Researcher: How does an antibody grip a surface where greasy leucine and proline side chains sit among charged ones? That is the problem at this largely helical site on a putative COMM domain-containing protein from Ixodes.

The target sequence is: MEARSARILGGRPLEPVLADMRVLNKLSDDQFAELTDLALRFLVSKDWAALAEAVDAFAARHGANAALLRPCSKSLVLLAAEALRQNLGSAQVRRDLGSLSLDAAKAATLAERWAAAYSSRGARPNQLLDAQWKFGLTVASSEHELKSSFVQLKLCIEDRSAGDAPRDVHVEMSLPQFYSLCHEMEQAKRTLQSLHGS

The starting antibody Fv is: VH: EVQLVESGGGLVQPGGSLRLSCAASGFFLRRYNMHWVRQAPGKGLEWVAYIISYSDYAYYADSVKGRFTISADTSKNTAYLQMNSLRAEDTAVYYCARGLFPYYYFLTGMAYWGQGTLVTVSS VL: DIQMTQSPSSLSASVGDRVTITCRASQSIDNDLAWYQQKPGKAPKLLIYSASSLQSGVPSRFSGSRSGTDFTLTISSLQPEDFATYYCQQSNLFGPPTFGQGTKVEIK

Modelled complex:
């Protein structure tokens, strides 16, 4: 019952995440820490193919089942990304992971590694250097609605976690989400302009 | 009622191919893991492959890796085993089986089984 | 790969006998072990999962236990319908699933 209220779950289905947590609990604490560090490198890019390759190598090194660990690693990335999106503190992340049945030591490790890598980012945001976008139309999908509009953004940012080196971030969003983003940016611009005359 | 019905078995020459089907009813395939297990005549059970239907990840026994491909088509509620480069030692009854609980898979066992389909590889 | 050594390969018993079958894993597998019953010409039937949990619809005369890497299936009072071949199967994270060689339980 408590697991359904975990904030880091977001809108994701509970039962696949619980299954992934049970698999992760079978790793040693050291193996879990290694997998966590490797998975967190993909938190922003969400390059699932590259993550899968890294997990296959991890599985080979430890004699583990890659087919089970691949979805687990994706769950780690998505849970950590939701924690970042909501700007959760490490204590809340740790409690939410425990409510999802992750072992206490492993929950502590993930929360600490996530906070060390990303918590300071929340207080000191990356610098946006450039933005590009294009519009698209989804004509068909395997499950639902045809003819959806979308926007693909390419954000060039100064990545503080990588020694301030520029990198590109690719984001896809619905057209309404894009308009909402533009509105919020314009409001922020007006706020900044009003402050400079004081 | 949960049911699994295998089909596609038959006689094939060494080096040939077959595609086995496992038609599922009474549950949604995408919520469960699905397995193929084989039994050579007069011999014990040998696990062949499984697929995690909700994530599409698959795992194979070393004896079939690179030759067999397990897949699932959730729109048809059917799992498949594509068997290529068949050898005489692949001769067996092939069972499909479903994991016990949704999302709690290979760590708990295979609760539901089909009746099997015979594959004979000989010249 | 994790090897499951099952013993005995066969046994003869009378109705009412207490029967035990063992499987030894080549390494730790926690409780990731299942027991199956198979009758000739039929698919296997799950009896026990997670080493000791009884599957729904399986009679309570069947039980499973673990001591380290040794696992035991016990039939407390053998019935006529229990003459079959029994398999253990591990499903641990650290390797592909593997079966024991099987134990044939025959009428004496």
């Amino acid at each position: 019952m408590e697991a359904r209220s975990a904030r880091i779950l977001g809108g994701r289905p509970l039962e696949p995440v619980l299954a992934d947590m049970r698999v992760l609990n079978k790793l040693s604490d050291d193996q879990f820490a290694e997998l966590t560090d490797l998975a967190l490198r993909f938190l922003v890019s969400k390059d699932w193919a590259a993550l899968a390759e890294a997990v296959d190598a991890f599985a080979a090194r430890h004699g583990a089942n890659a087919a089970l660990l691949r979805p687990c690693s994706k769950s780690l990335v998505l849970l950590a990304a939701e924690a970042l999106r909501q700007n959760l503190g490490s204590a809340q992340v740790r409690r939410d992971l425990g409510s999802l049945s992750l072992d206490a030591a492993k929950a502590a490790t993930l929360a600490e590694r996530w906070a060390a890598a990303y918590s300071s980012r929340g207080a000191r945001p990356n610098q946006l250097l450039d933005a590009q976008w294009k519009f698209g139309l989804t004509v068909a999908s395997s499950e639902h609605e045809l003819k959806s509009s979308f926007v693909q953004l390419k954000l060039c940012i100064e990545d503080r976690s990588a020694g301030d080196a520029p990198r590109d971030v690719h984001v896809e969003m619905s057209l309404p989400q894009f308009y909402s983003l533009c509105h919020e940016m314009e409001q922020a611009k007006r706020t900044l302009q009003s402050l400079h005359g004081s | 009622e949960v049911q699994l019905v295998e089909s596609g078995g038959g006689l094939v020459q060494p080096g040939g191919s077959l595609r086995l089907s496992c038609a599922a009813s009474g549950f949604f395939l995408r919520r469960y893991n699905m397995h193929w297990v084989r039994q050579a005549p007069g011999k014990g059970l040998e696990w062949v492959a499984y697929i995690i239907s909700y994530s599409d990840y698959a795992y194979y026994a070393d004896s079939v890796k690179g030759r067999f491909t397990i897949s699932a088509d959730t729109s048809k509620n059917t799992a498949y085993l594509q068997m290529n480069s068949l050898r005489a030692e692949d001769t067996a009854v092939y069972y499909c089986a479903r994991g016990l609980f949704p999302y709690y898979y290979f760590l708990t066992g295979m609760a539901y089984w089909g009746q099997g389909t015979l594959v004979t590889v000989s010249s | 790969d994790i090897q499951m050594t099952q013993s005995p390969s066969s046994l003869s018993a009378s109705v009412g006998d207490r029967v035990t079958i063992t499987c030894r894993a080549s390494q730790s597998i926690d409780n990731d072990l299942a027991w199956y019953q198979q009758k000739p010409g039929k698919a296997p039937k799950l009896l026990i999962y997670s080493a000791s949990s009884l599957q729904s619809g399986v009679p309570s005369r069947f039980s499973g236990s673990r001591s380290g890497t040794d696992f035991t299936l016990t039939i407390s009072s053998l019935q006529p319908e229990d003459f079959a071949t029994y398999y253990c199967q591990q499903s641990n994270l650290f390797g592909p699933p593997t079966f024991g060689q099987g134990t044939k339980v025959e009428i004496k």

Modeller: It has to bury the nonpolar groups while leaving the charges in water or giving them partners. All structures and binding changes here are computational predictions, unconfirmed by measurement.

H: and L: mark the antibody's heavy and light chains, each numbered sequentially, and unprefixed residues are the target's. At the start, CDR-H2 covers P16 and the stretch from N65 to P71, while CDR-H3 reaches E15, P16, R22 and L68. CDR-L1 pairs H-bonding carboxylates with the charge of K26, and CDR-L3 lies among V23, L27, L68 and their neighbours.

Researcher: If we make H:Y57E, do we lose affinity?

Modeller: No, we are predicted to gain it, so this becomes the best design so far. The CDR-H2 tyrosine rests against A67, R70 and P71. Glutamate keeps those contacts and adds a salt bridge to R70, which probably explains the gain.

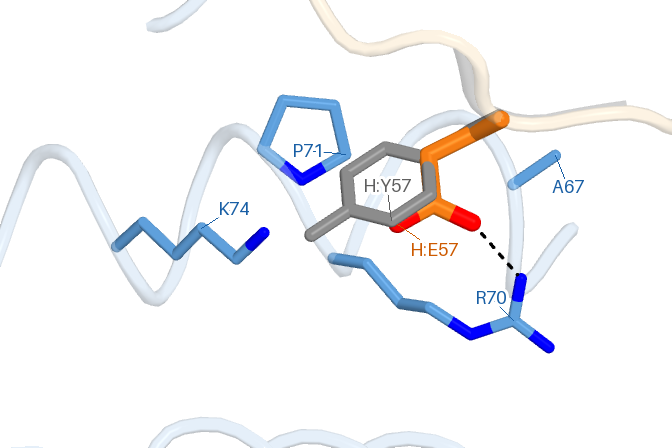
H:Y57E near A67, R70 and P71, with the old side chain gray, the new one orange and target residues blue. These views use one predicted model apiece and draw its polar contacts as dashes; some don't hold up in repeat predictions, and the text doesn't count them.

Researcher: Does L:L93Y weaken binding?

Modeller: Yes, severely in the prediction, and we drop it. This CDR-L3 leucine nestles among V23, K26, L27, L68 and L69, with a backbone-to-backbone hydrogen bond to N65. The mutant has no reliable pose to inspect, but a large ring with a polar tip may suit this mostly nonpolar pocket poorly.

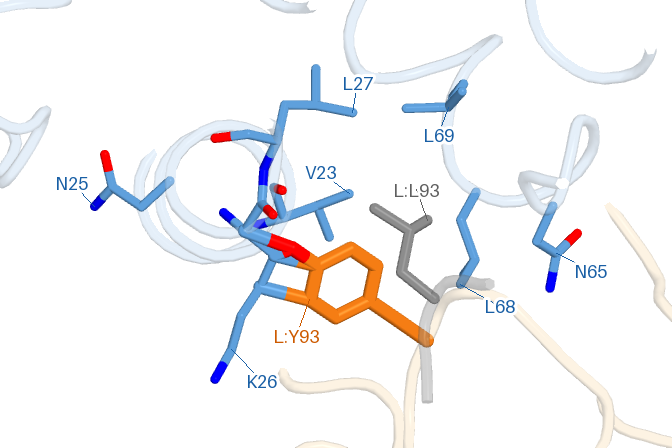
L:L93Y with V23, K26, L27, N65, L68 and L69.

Researcher: Will the target be bound less tightly after L:L93I?

Modeller: No, about equally tightly by prediction, so leucine stays. Isoleucine retains K26, L27, L68 and the N65 backbone bond, though it loses V23 and L69, and H:Y59 leaves A67. Similar size and greasiness seem to be enough.

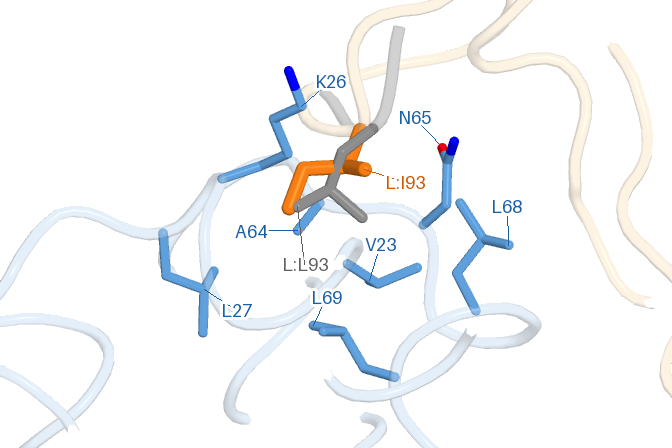
L:L93I with V23, K26, L27, N65, L68 and L69.

Researcher: Would you keep H:Y104E+H:Y105V or drop it?

Modeller: Keep it; predicted binding improves, and both mutations carry forward. In CDR-H3, H:Y104 lies against A19 and R22, whereas glutamate only grazes R22. Valine takes over the L68 contact from H:Y105, and L:L93 gains A64. An acid near arginine and a compact hydrophobe beside leucine both make chemical sense, but neither can be credited alone.

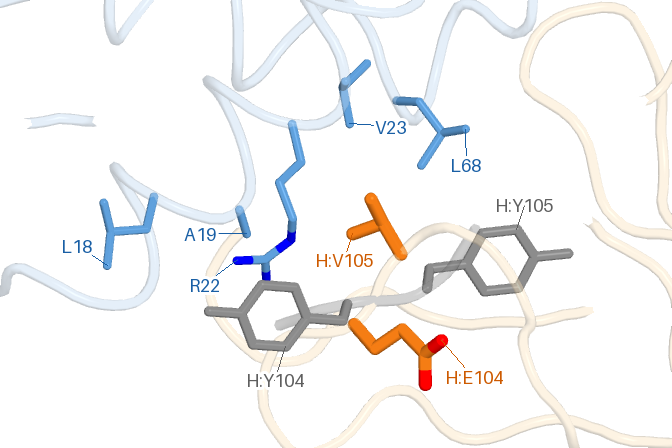
H:Y104E+H:Y105V near A19, R22, V23 and L68.

Researcher: Does H:Y54Q cost us affinity?

Modeller: Yes, computed affinity falls sharply, so tyrosine stays. In the best design so far, this CDR-H2 ring sits against P16 and hydrogen-bonds to D20. Glutamine loses the bond and hardly reaches P16, while H:S55 and H:E57 come away from P71. Aromatic faces pair well with proline, so the ring may steady this part of the loop.

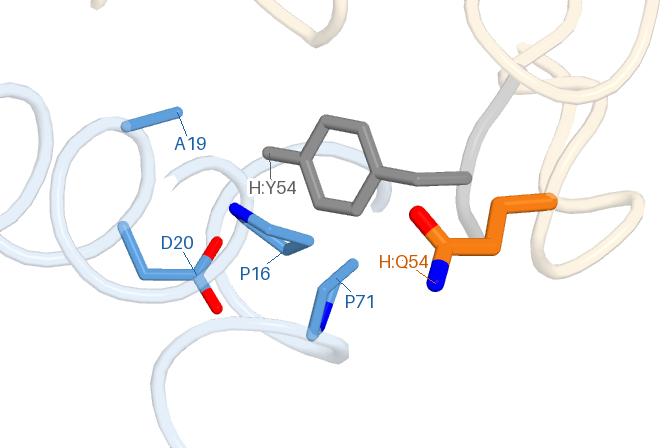
H:Y54Q with P16, A19, D20 and P71.

Researcher: Does H:Y54D+H:Y59G+L:L93F+L:F94Y weaken binding?

Modeller: Yes, it is predicted to, and none of it carries forward. H:D54 gives up P16 and D20, and H:G59 gives up N65 and A67. Nearby, H:I52 loses L68, H:S55 loses P71 and H:E57 loses R70.

L:F93 still occupies the pocket with its backbone bond, so a ring can fit there. L:Y94 trades Q31 and A64 for glancing contact with K26 and G63, while L:N92 picks up N65 and L68. The loosened CDR-H2 is a plausible cause, but no single mutation can be blamed.

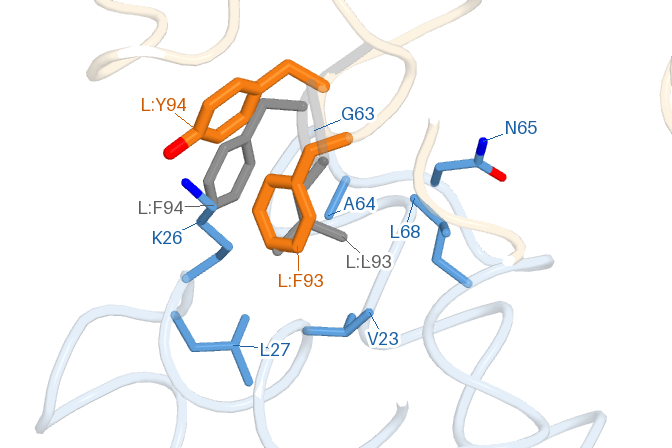
L:L93F+L:F94Y with V23, K26, L27, G63, A64, N65 and L68.

Researcher: Is the target held less tightly after H:F106S?

Modeller: Yes, less tightly in the model, so we set it aside. This CDR-H3 phenylalanine spans V23, K26 and L68. Serine only brushes L68, and L:L93 loses A64. A small polar group probably leaves that greasy patch uncovered.

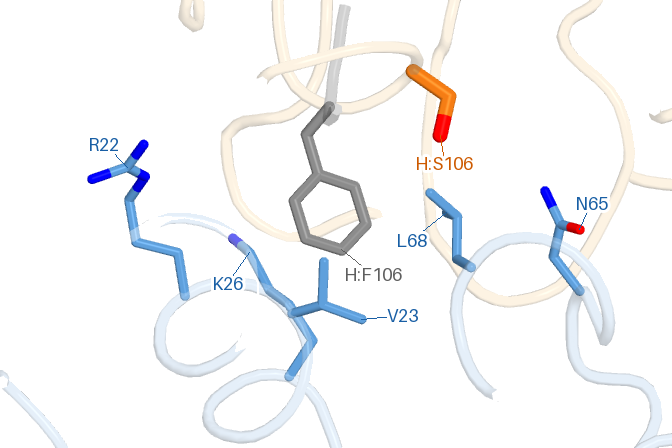
H:F106S with V23, K26 and L68.

Researcher: Would you keep H:Y54M?

Modeller: Drop it; predicted binding suffers. Methionine lacks the D20 hydrogen bond and scarcely meets P16, while H:S55 loses P71 and L:L93 loses A64. A flexible nonpolar chain seems a poor substitute for tyrosine's flat face.

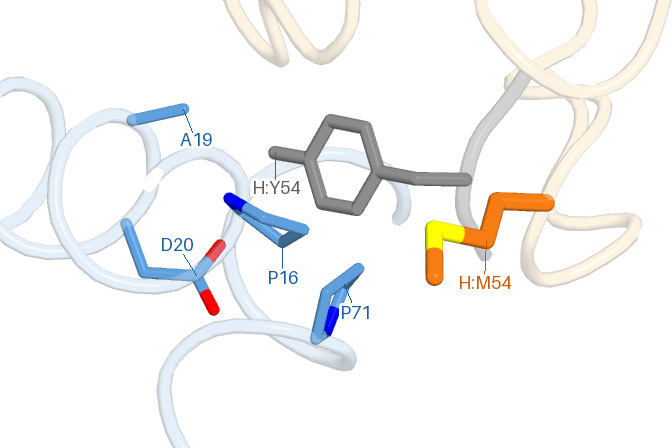
H:Y54M with P16, A19, D20 and P71.

Researcher: If we make L:G95N, do we lose affinity?

Modeller: Yes, the predicted loss is large, and glycine stays. It only skims G63, and the mutant cannot be placed with confidence, so contacts don't explain this. CDR-L3 may need a backbone shape that glycine adopts most easily.

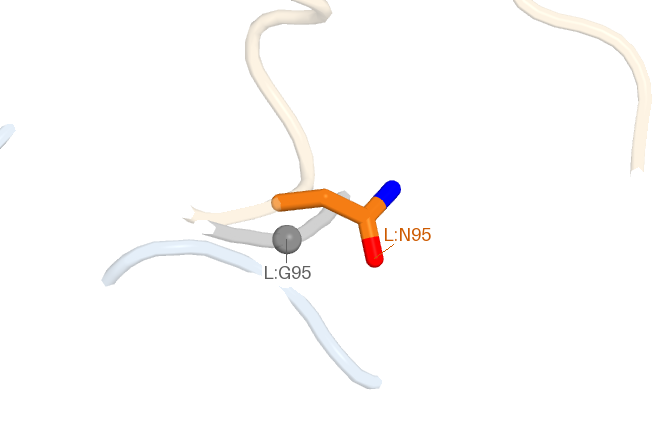
L:G95N laid onto the earlier design's pose, with no target residue close enough to be drawn.

Researcher: Does L:F94Y on its own weaken binding?

Modeller: No, it is predicted to strengthen it, giving a new best design so far. Phenylalanine lies against Q31 and A64. Tyrosine keeps A64 and hydrogen-bonds to Q31 and the K26 backbone, so the added hydroxyl likely pays its way. Those bonds are absent from the earlier combined mutant, which shows how a mutation's contacts can depend on its company.

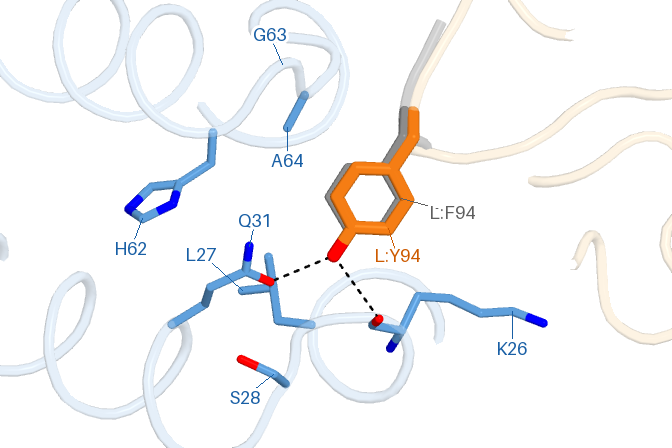
L:F94Y with K26, L27, Q31 and A64.

Researcher: Will the target be bound less tightly after H:Y54K+H:Y59P?

Modeller: Yes, the model has it bound less tightly, and both tyrosines stay. Lysine keeps P16 and turns the D20 hydrogen bond into a salt bridge, but loses tyrosine's contact with A19. Proline keeps A67 but loses N65, and H:E57 leaves P71.

Elsewhere H:R31 pairs with E15, H:I52 reaches A67 and L:Y94 settles against Q31. The new contacts apparently fail to make up for the lost rings or a proline-altered backbone, and we can't separate those effects.

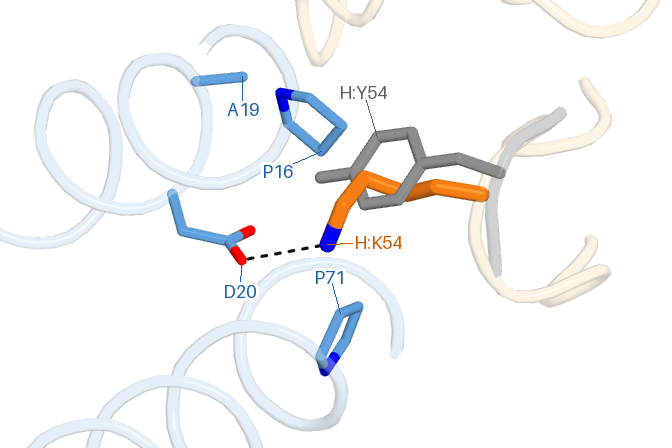
H:Y54K with P16, A19, D20 and P71.

Researcher: Would you keep or drop H:F28T+H:S53P+H:A58Y+H:F106L?

Modeller: Keep it; computed binding improves, and the whole set carries forward. H:L106 covers V23, K26 and L68 as phenylalanine does, suggesting that nonpolar bulk matters more there than aromaticity. H:28 in CDR-H1 and H:53 in CDR-H2 make no lasting target contact before or after, and H:58 only grazes A67 either way.

H:R31 gains a salt bridge to E15, while H:I52 loses L68, H:Y59 loses A67 and H:Y54 loses its D20 bond. The loops may shift, but these contacts don't clearly explain the gain or single out a mutation.

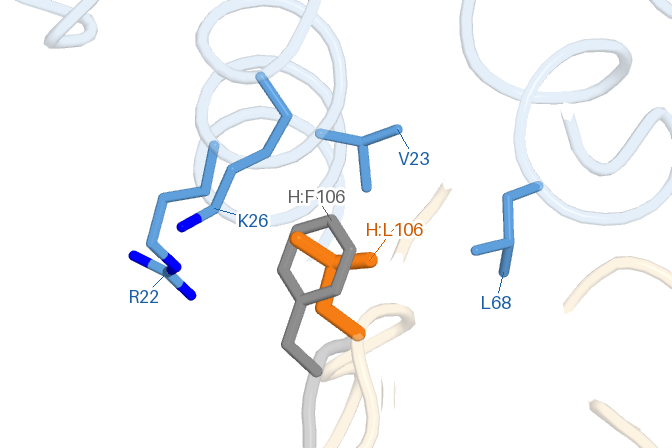
H:F106L with R22, V23, K26 and L68.

Researcher: If we go back with H:E104Y, do we lose affinity?

Modeller: No, predicted affinity is about the same, and glutamate stays. By now it forms a salt bridge with R22, which tyrosine exchanges for contact along A19 and R22. Charge pairing and surface coverage seem to serve about equally here.

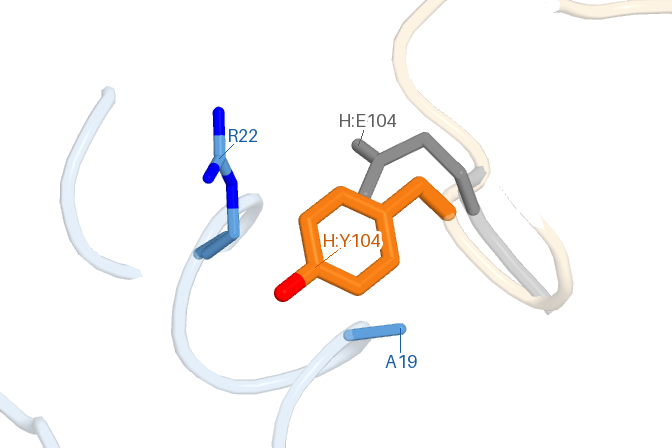
H:E104Y with A19 and R22.

Researcher: In this background, does H:Y54M weaken binding?

Modeller: Yes, the prediction is again weaker, so we keep tyrosine. Its ring lies on P16, whereas methionine finds no stable contact. The D20 bond is already gone, which suggests the ring itself matters.

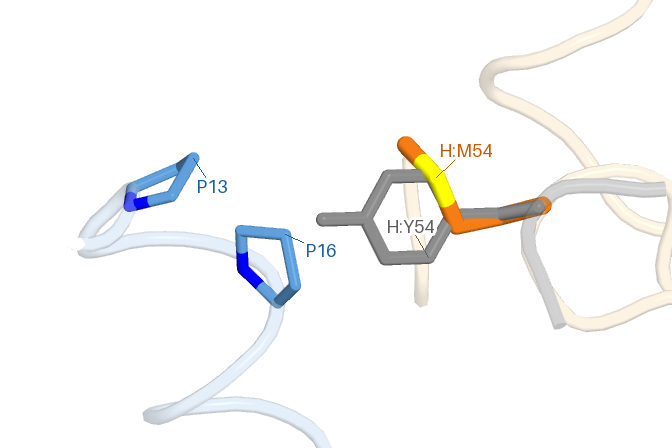
H:Y54M with P13 and P16.

Researcher: Will the target be bound less tightly after L:D30Y?

Modeller: Yes, far less tightly in the prediction, so aspartate stays. This CDR-L1 residue forms a salt bridge with K26, and the mutant yields no trustworthy pose. Lost charge, added bulk or both may be responsible, and L:D32 apparently cannot compensate.

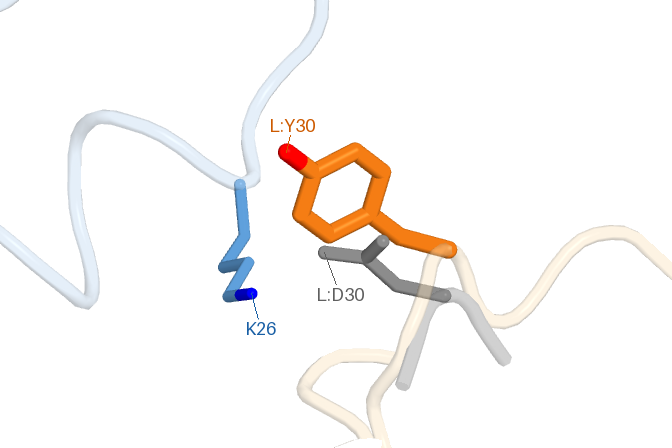
L:D30Y beside K26.

Researcher: Would you keep H:R31Q+H:Y103H?

Modeller: Either way; predicted binding hardly shifts, so the best design so far stands. Glutamine in CDR-H1 gives up the E15 salt bridge, and H:L106 loses K26. Histidine in CDR-H3 covers E15 and P16 as tyrosine does. The bridge may be worth little, as exposed ones often are, unless histidine offsets its loss.

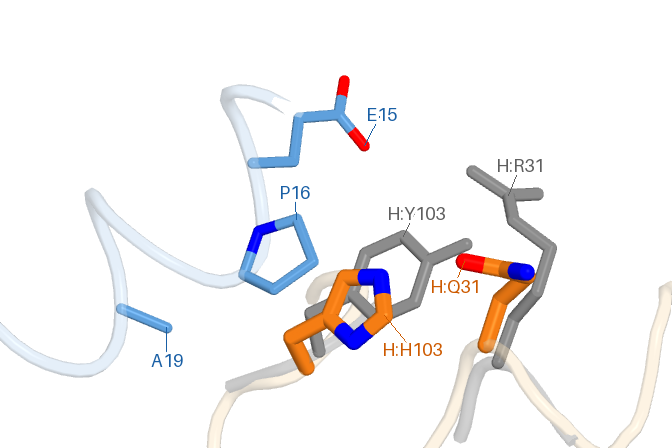
H:R31Q+H:Y103H with E15, P16 and A19.

Researcher: If we make H:V105M, do we lose affinity?

Modeller: Yes, modelled affinity falls, and valine stays. Valine touches L68, while methionine reaches V23 and P71 as well, so contacts don't explain the loss. Ordering a flexible side chain may cost more than the extra reach returns.

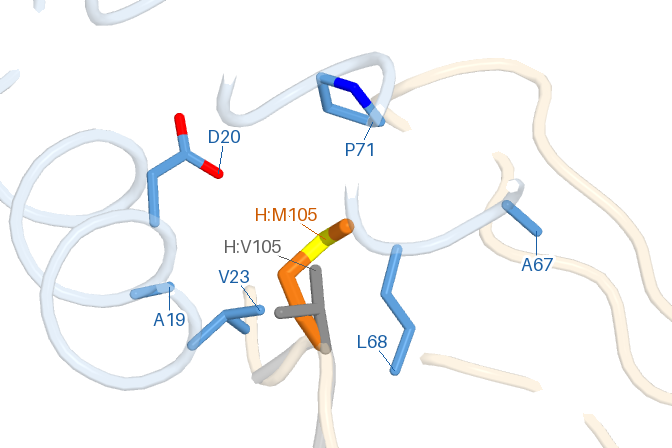
H:V105M with V23, L68 and P71.

Researcher: Which design comes out best overall?

Modeller: The one carrying H:F28T+H:S53P+H:Y57E+H:A58Y+H:Y104E+H:Y105V+H:F106L+L:F94Y. It is predicted to bind far better than the start, with a confidently modelled interface.

Its sequence is: VH: EVQLVESGGGLVQPGGSLRLSCAASGFTLRRYNMHWVRQAPGKGLEWVAYIIPYSDEYYYADSVKGRFTISADTSKNTAYLQMNSLRAEDTAVYYCARGLFPYEVLLTGMAYWGQGTLVTVSS VL: DIQMTQSPSSLSASVGDRVTITCRASQSIDNDLAWYQQKPGKAPKLLIYSASSLQSGVPSRFSGSRSGTDFTLTISSLQPEDFATYYCQQSNLYGPPTFGQGTKVEIK

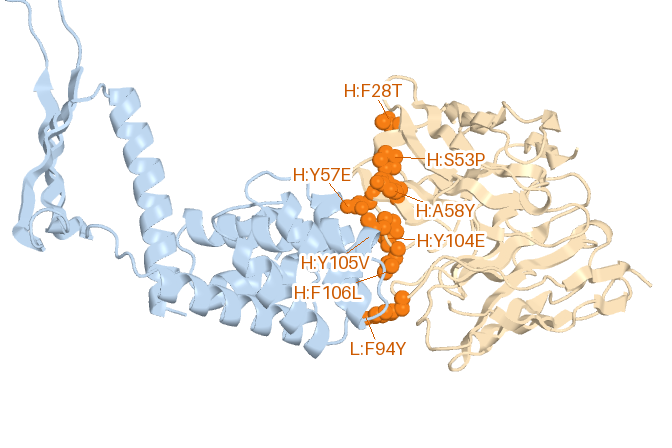
The whole final complex, with the target pale blue, the binder pale orange and side chains that differ from the start as orange spheres.

Researcher: So what does this target want from a binder?

Modeller: The predictions favor a nonpolar centre over V23, L27 and L68, with leucine or isoleucine at L:93, leucine or phenylalanine at H:106, and valine over methionine at H:105. Around it they favor acids facing basic residues: L:D30, accompanied by L:D32, at K26, and H:E57 at R70. They also favor tyrosine at H:54 to cover P16, and at L:94 to hydrogen-bond with Q31 and the K26 backbone. H:104 accepts glutamate or tyrosine beside R22.

They argue against removing the H:54 ring, putting tyrosine at L:93 or L:30, shrinking H:106 to serine, or replacing L:G95 with asparagine. Extra contacts and salt bridges do not by themselves ensure tighter predicted binding.